Mutations in a nanobody designed against a streptococcal Rgg-family protein

The target is an HTH-type transcriptional regulator Rgg C-terminal domain-containing protein from an unclassified Streptococcus, possibly one domain of it: MIKDHFYSENEAYHRTVYLYAKGEFLYRKGEKEIGLEKMEQAIQVLSILDCKDSANYYKQGLQELINKS

The starting binder is a nanobody (VHH), numbered sequentially along the chain: DVQLVESGGGLVQPGGSLRLSCAYSGSISSGMTVDWYRQAPGKERELVAGILVFFSGYADSTNYADSVKGRFTISRDSAKNTVYLQMNSLKPEDTAVYYCNARVYPFYGIDEYWGQGTQVTVSS

Predicted starting complex, target first:
């Protein structure tokens, strides 16, 4: 029970981090619109998963990426 | 923390080949992006190739600068914690210091690491 619940949350978290990482990868290679969409979706999903510290941290990372151009 | 060590640079003639290695160590939780950048004297650093690797069974994603497509191949060997840049059909324009860059994704945040660089010189 606890193990299964933990695996589900951990898997959902890792899939969401992948979505962010893929978005950043695409953004840096020049596909900025699609990259931003994926990063923003990942931040939203982190908020839904009650991972708001992570969501805020990735939001800051997104802003730094944009500011660095 | 993650440490990156580049190797495999050297002097080659035009048309030759080199294989660069970026060995990484340390804790990597979900995955990473490893990019190769290069910087020639007097020029800005430019992205050459990148690979996105996630340890949850996702397929790798790769990207290449137009100037190297078809000549360079990025790959990895996860058993050796190493990312490779195979450079074929080298041209004098490829002469630069090549840097490995890693972006890792801990529980929250993004950590970025750079290697010290390896010199590639393509000269007749």
């Amino acid at each position: 029970m606890i193990k299964d619940h933990f695996y589900s949350e951990n898997e959902a978290y890792h899939r969401t981090v992948y979505l962010y990482a893929k978005g950043e990868f695409l953004y840096r290679k020049g596909e900025k619109e699609i990259g931003l969409e994926k990063m923003e979706q990942a931040i939203q999903v982190l908020s839904i998963l009650d991972c708001k510290d992570s969501a805020n941290y990735y939001k800051q990372g997104l802003q730094e990426l944009i500011n660095k151009s | 923390d993650v440490q990156l060590v580049e190797s495999g640079g050297g002097l080659v003639q035009p048309g030759g080949s080199l294989r660069l290695s970026c060995a990484y160590s340390g804790s990597i939780s979900s995955g990473m992006t490893v990019d190769w950048y290069r910087q020639a004297p007097g020029k800005e650093r430019e992205l050459v190739a990148g690979i996105l690797v996630f340890f949850s069974g996702y397929a790798d994603s790769t990207n290449y600068a137009d100037s190297v497509k078809g000549r360079f191949t990025i790959s990895r060997d996860s058993a050796k914690n190493t990312v490779y840049l195979q450079m074929n059909s080298l041209k004098p324009e490829d002469t630069a210091v090549y840097y490995c860059n890693a972006r890792v994704y801990p529980f929250y945040g993004i950590d970025e690491y750079w290697g010290q660089g390896t010199q590639v010189t393509v000269s007749s």

All structures and binding changes described here are computational predictions, not experimental observations.

Round 1 introduces Y58→F + P106→S + F107→V, the first in the binder's CDR2 and the others in CDR3. The original residues have no assignable contacts because the starting design cannot be placed reliably on the target. Together, the mutations are predicted to stabilize the complex, and the variant becomes the running best. F58 rests against target R15 and Y18. The backbone of S106 hydrogen-bonds to target Y13 and Y58, and that of V107 to target Y13 and S54, with V107 also lying against Y13. Replacing proline frees a backbone NH and may let the loop fit better, but no mutation can be credited individually.

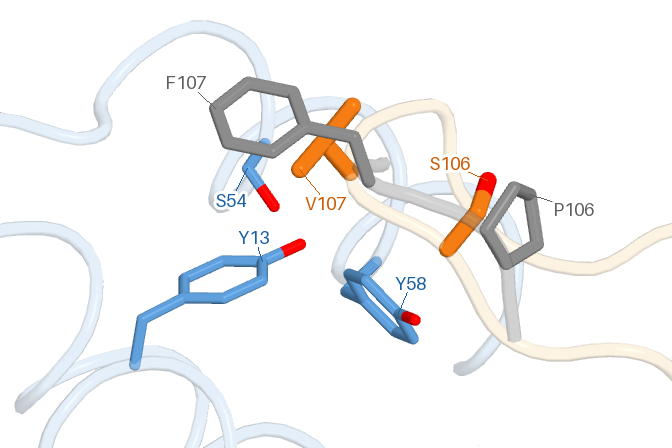
P106→S and F107→V near target Y13, S54 and Y58, with old side chains in gray, new ones in orange and target residues in blue. Dashes in these pictures mark polar contacts in a single prediction; the text follows the consensus of the predictions, so the two can differ.

Round 2 tests Y105→W in CDR3, where the tyrosine lies against target Y20, A21 and Y58 and hydrogen-bonds to E24. The mutation is predicted to destabilize the complex severely. No dependable binding arrangement emerges, probably because the larger indole neither fits the same space nor presents a donor where the hydroxyl was.

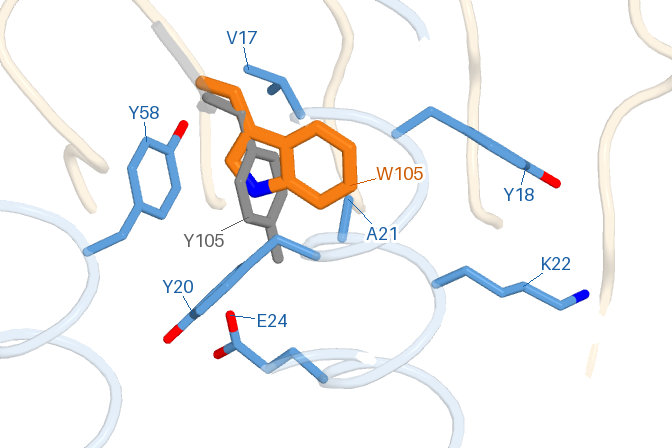
Y105→W overlaid on the earlier pose, with target Y20, A21, E24 and Y58.

Round 3 makes L52→K in CDR2. The leucine sits among target Y18, A21, K22 and F25, along one face of a helix. Strong destabilization is predicted, and the binder's position becomes uncertain. Lysine would bring a charge into a largely nonpolar patch, next to the like charge of target K22.

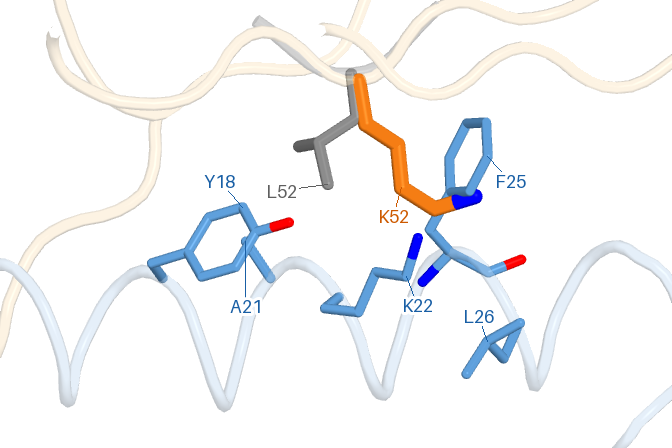
L52→K overlaid on the earlier pose, with target Y18, A21, K22 and F25.

In round 4, Y105→F removes only the hydroxyl from the binder residue that contacts target Y20, A21 and Y58 and hydrogen-bonds to E24. This is predicted to leave the complex far less stable, with no well-defined pose. Since the ring is retained, the result suggests that the hydroxyl and its bond to E24 are important.

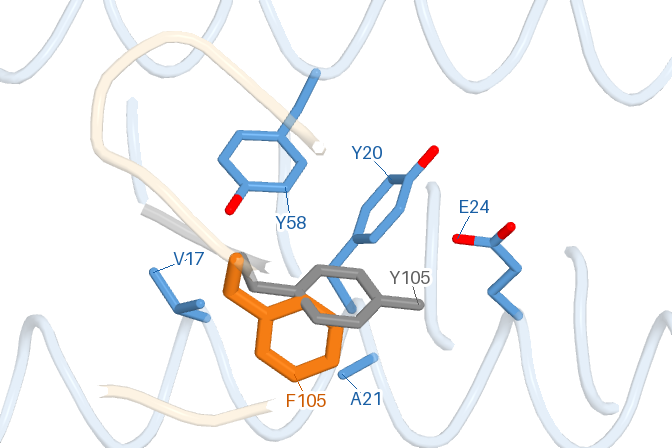
Y105→F overlaid on the earlier pose, with target Y20, A21, E24 and Y58.

Round 5 applies L52→R to the binder leucine that meets target Y18, A21, K22 and F25. The prediction is a large loss of stability. The binder has no settled placement, and the likely cause resembles that for lysine: a long, positive side chain is a poor match for a nonpolar surface bordered by K22.

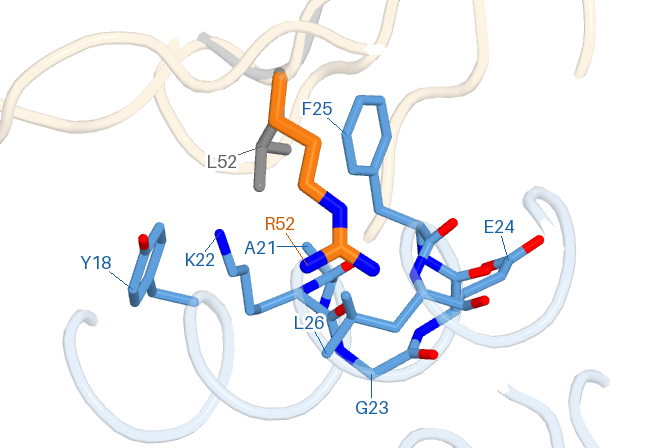
L52→R overlaid on the earlier pose, with target Y18, A21, K22 and F25.

Round 6 removes a CDR2 side chain with F58→G. The phenylalanine rests against target R15 and Y18. The mutation is predicted to stabilize the complex and is carried into the running best. G58 makes no persistent contact with the target, so the contacts do not explain the gain. Less bulk or a more flexible backbone may help the rest of the loop settle.

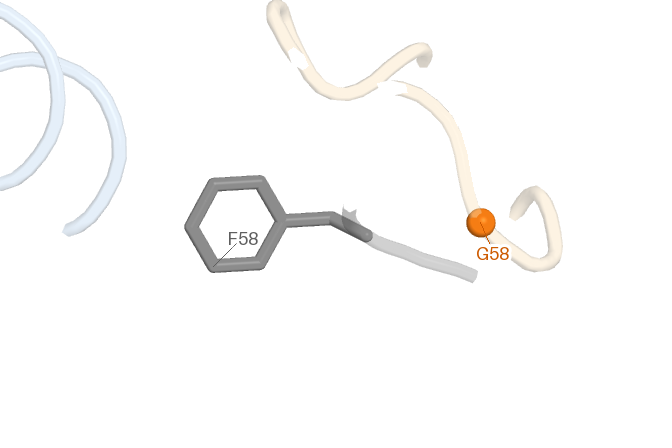
F58→G with the old binder overlaid on the new pose and no target residue close enough to be drawn.

Round 7 tests G31→V in CDR1, where the glycine only grazes target Y18. Predicted stability is essentially unchanged, and the running best keeps its glycine. V31 contacts target V17 and Y18, while binder F54 gains contact with target H14 and binder Y105 with V17. However, binder S30 loses its hydrogen bond to H14 and its contact with V17, and binder F55 leaves H14. The gains and losses appear to cancel.

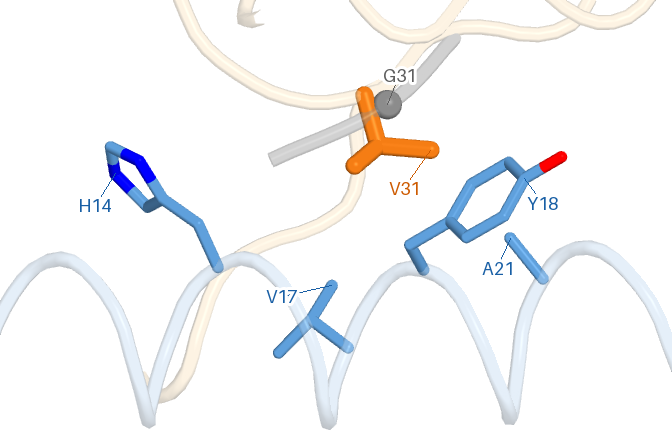
G31→V with target H14, V17, Y18 and A21.

Round 8 combines S30→D + V53→I + G109→L, one in each CDR. Binder S30 hydrogen-bonds to target H14 and touches H14 and V17, V53 brushes target Y18, and the backbone of G109 hydrogen-bonds to target Y58. The set is predicted to destabilize the complex greatly. D30 and I53 preserve their predecessors' contacts, whereas L109 exchanges the backbone bond for contact with target Y57, and binder F55 loses contact with H14. The lost bond or the new charge beside V17 could be costly, but the effects cannot be separated.

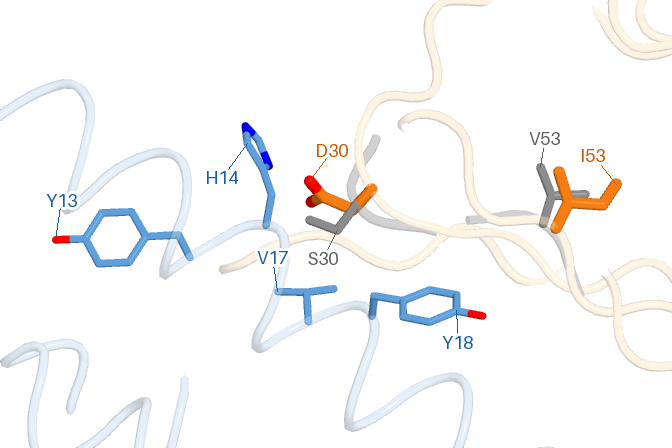
S30→D and V53→I with target Y13, H14, V17 and Y18.

In round 9, F54→E replaces a CDR2 ring that leans on target Y18. A more stable complex is predicted, and this design becomes the running best. E54 stays against Y18 and adds a hydrogen bond to it. The backbone of binder S29 now bonds to target H14 and binder Y105 lies closer against target E24, although binder F55 loses contact with H14. The carboxylate probably helps by accepting a bond from the tyrosine hydroxyl, and its charge may suit the nearby target R15 and K22.

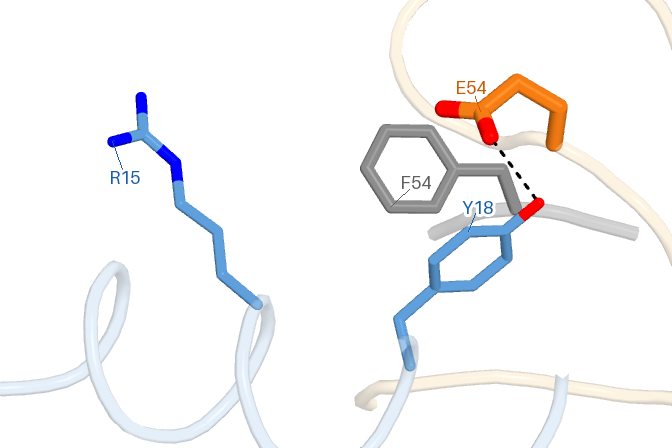
F54→E with target R15 and Y18.

Round 10 introduces Y105→S. In the running best, this binder tyrosine lies against target Y20, A21 and E24 and hydrogen-bonds to E24. The complex is predicted to be much less stable. S105 makes only glancing contact with target V17, A21 and Y58. Serine has a hydroxyl, but it appears too short to reach E24 or fill the space left by the ring.

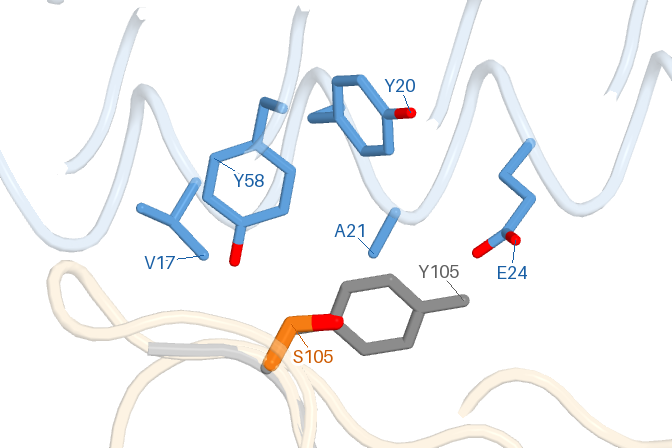
Y105→S with target V17, Y20, A21, E24 and Y58.

Round 11 tries Y105→H at the same binder position, where tyrosine contacts target Y20 and A21 and bonds to E24. Pronounced destabilization is predicted. H105 nevertheless contacts target Y20, A21 and Y58 and keeps a hydrogen bond to E24, so the contacts alone do not account for the loss. The smaller, more polar ring may fill the site less well, which would mean that a bond to E24 is not sufficient.

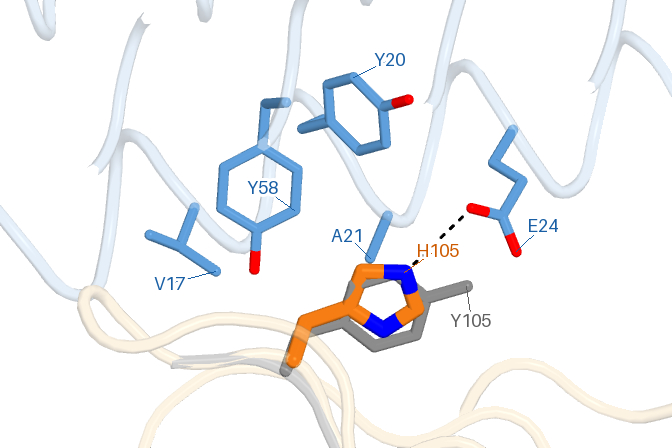
Y105→H with target V17, Y20, A21, E24 and Y58.

Round 12 alters CDR2 with G50→N + L52→Y + E54→Q. Binder G50 is in marginal contact with target F25, L52 meets target Y18, A21, K22 and F25, and E54 lies against Y18 and hydrogen-bonds to it. The combination is predicted to destabilize the complex substantially. N50 rests on F25, and Y52 bonds to the Y18 backbone while contacting A21, K22 and F25, but Q54 gives up Y18 and only skims K22. Binder S29 and T62 lose their backbone bonds to target H14 and K29, respectively, and binder S30 leaves V17. Added bulk may disturb the fit along the helix, though no single mutation can be blamed.

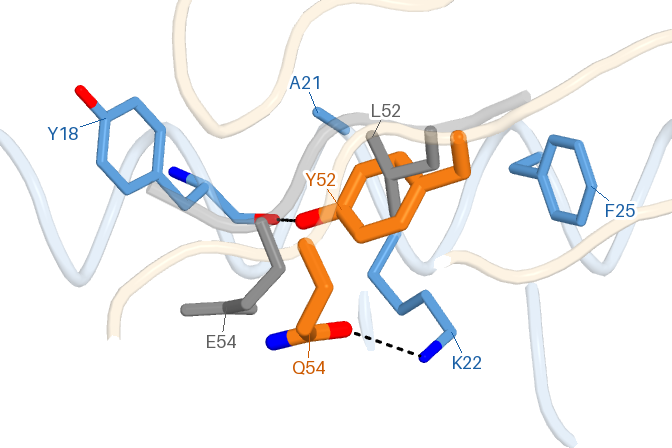
L52→Y and E54→Q with target Y18, A21, K22 and F25.

Round 13 makes S29→L in CDR1, at a residue whose backbone hydrogen-bonds to target H14. The change is predicted to stabilize the complex and joins the running best. L29 lies against H14, and the backbone bond is no longer present. Covering the histidine with a nonpolar side chain apparently outweighs the loss of that bond.

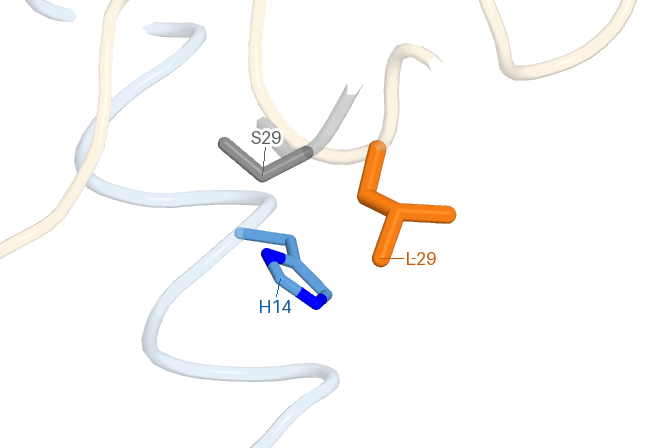
S29→L with target H14.

Round 14 makes the neighboring mutation S30→L, replacing a binder serine that hydrogen-bonds to target H14 and touches H14 and V17. This is predicted to destabilize the complex. The binder shifts, and L30 finds no lasting partner. Binder E54 gains a salt bridge with target K22, but binder L29 leaves H14 and L52 loses Y18 and A21. Leucine cannot supply the side-chain hydrogen bond and is probably too large for the serine's place.

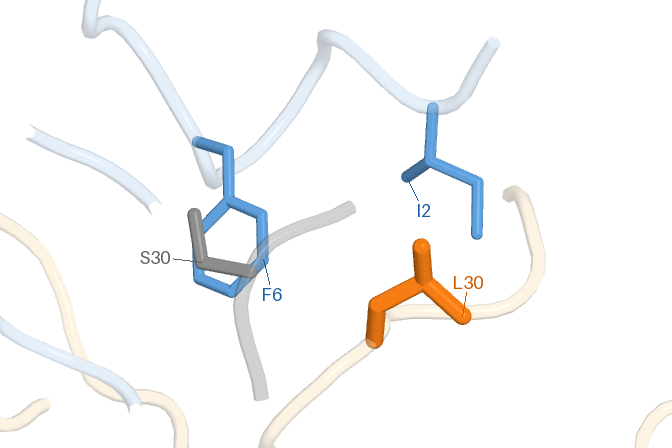
S30→L with the old binder overlaid on the new pose, showing target I2 and F6.

Round 15 tests Y105→L, where the binder tyrosine now contacts target V17, Y20, A21 and E24 and hydrogen-bonds to E24. Predicted stability falls steeply, and no reliable pose is obtained. Leucine offers neither a flat ring nor a hydroxyl, consistent with a site that requires both.

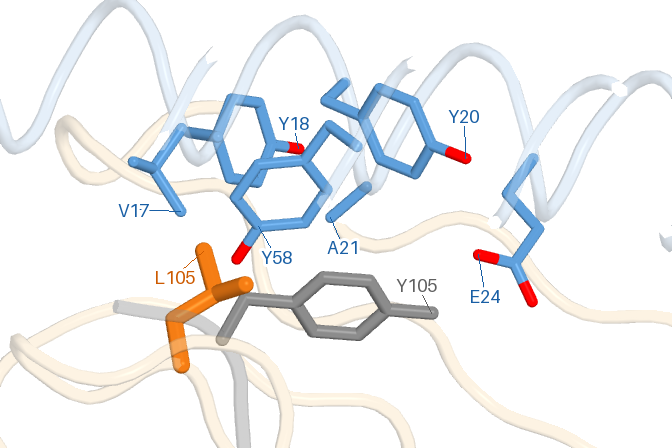
Y105→L overlaid on the earlier pose, with target V17, Y20, A21 and E24.

Round 16 reverses a charge with E54→R. The binder glutamate rests against target Y18 and hydrogen-bonds to it. A large destabilization is predicted, with the binder's placement left unresolved. Arginine removes the acceptor for Y18 and brings a positive charge near target K22. Because neutral phenylalanine supported a defined pose here, the added charge or length probably matters beyond the lost bond.

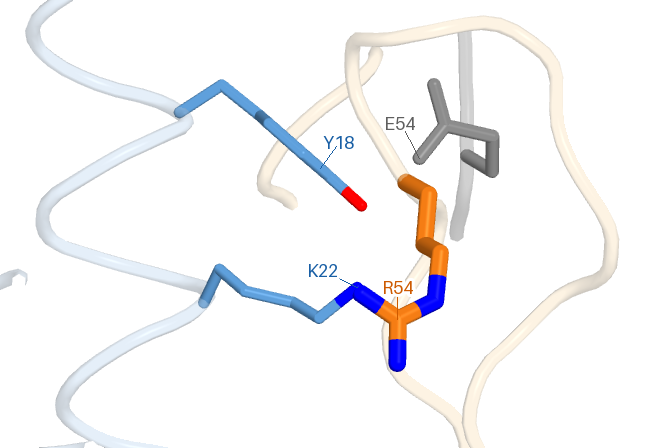
E54→R overlaid on the earlier pose, with target Y18 and K22.

Round 17 combines S30→G + L52→R + E54→R. Binder S30 bonds to target H14 and touches V17, L52 covers the patch formed by target Y18, A21, K22 and F25, and E54 bonds to Y18. The complex is predicted to be severely destabilized and has no trustworthy arrangement. Each arginine had this effect on its own, so the round says little about glycine at position 30.

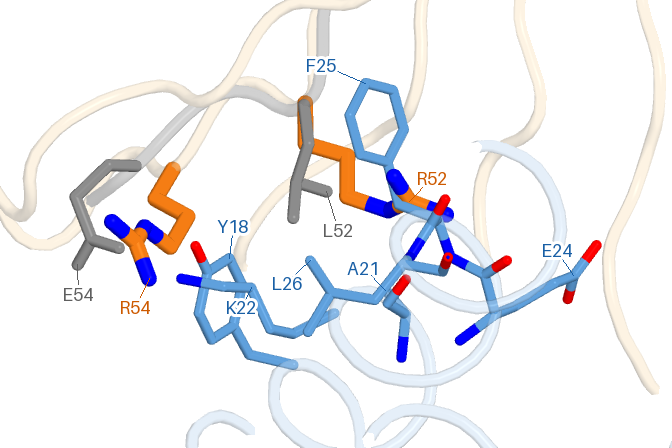
L52→R and E54→R overlaid on the earlier pose, with target Y18, A21, K22 and F25.

Round 18 introduces L52→W in place of the binder leucine that contacts target Y18, A21, K22 and F25. The mutation is predicted to destabilize the complex strongly. W52 retains those partners, binder T33 gains contact with F25 and binder E54 forms a salt bridge with K22, while binder S30 loses V17. These contacts do not explain so large a loss. The indole may be too bulky for a close fit, suggesting that shape matters here as well as nonpolar character.

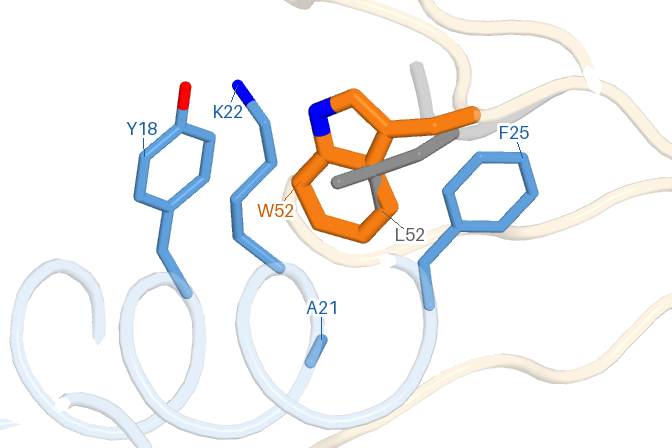
L52→W with target Y18, A21, K22 and F25.

The overall best is the design from round 13, carrying S29→L + F54→E + Y58→G + P106→S + F107→V relative to the start. It is predicted to form a far more stable complex than the starting design, with a confidently modelled interface.

Its sequence is: DVQLVESGGGLVQPGGSLRLSCAYSGSILSGMTVDWYRQAPGKERELVAGILVEFSGGADSTNYADSVKGRFTISRDSAKNTVYLQMNSLKPEDTAVYYCNARVYSVYGIDEYWGQGTQVTVSS

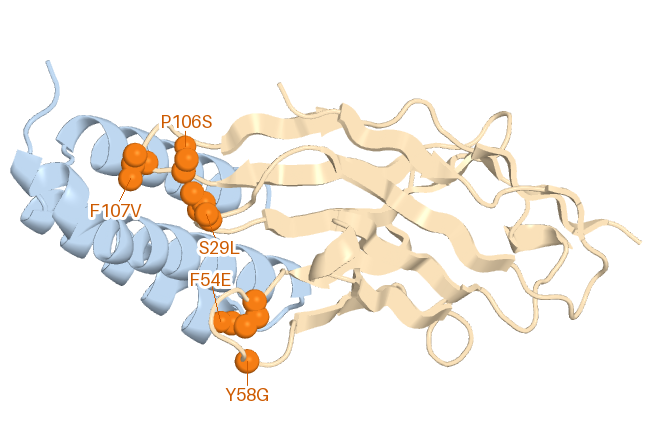
The final complex, with the target in pale blue, the binder in pale orange and side chains that differ from the start as orange spheres.

The predictions favor a binder that follows the target's helical surface from Y13 to K29 and also reaches its S54, Y57 and Y58. The strictest preferences are at binder positions 105 and 52. Tyrosine at 105 covers target V17, Y20 and A21 while bonding to E24, and no tested replacement comes close. Leucine at 52 supplies a medium-sized nonpolar side chain for target Y18, A21, K22 and F25. Around them, the predictions favor glutamate at binder 54 to bond to target Y18, leucine at 29 to cover target H14, a small polar serine at 30 to bond to H14, and glycine over phenylalanine at 58.

Binder S106, V107, G109 and I110 hold target S54, Y57 and Y58 largely through backbone hydrogen bonds, with V107 also against target Y13, so preserving this loop's shape appears advisable. Binder framework residues S61, T62 and N63 meet target F25 and K29, and binder R103 forms a salt bridge with target E24 despite lying near the like charge of R28. None of these was tested individually. The predictions argue against positive charge at binder 52 or 54, a bulky ring at 52, leucine at 30 and replacement of Y105. Extra contacts, even a new salt bridge, do not by themselves imply better predicted binding.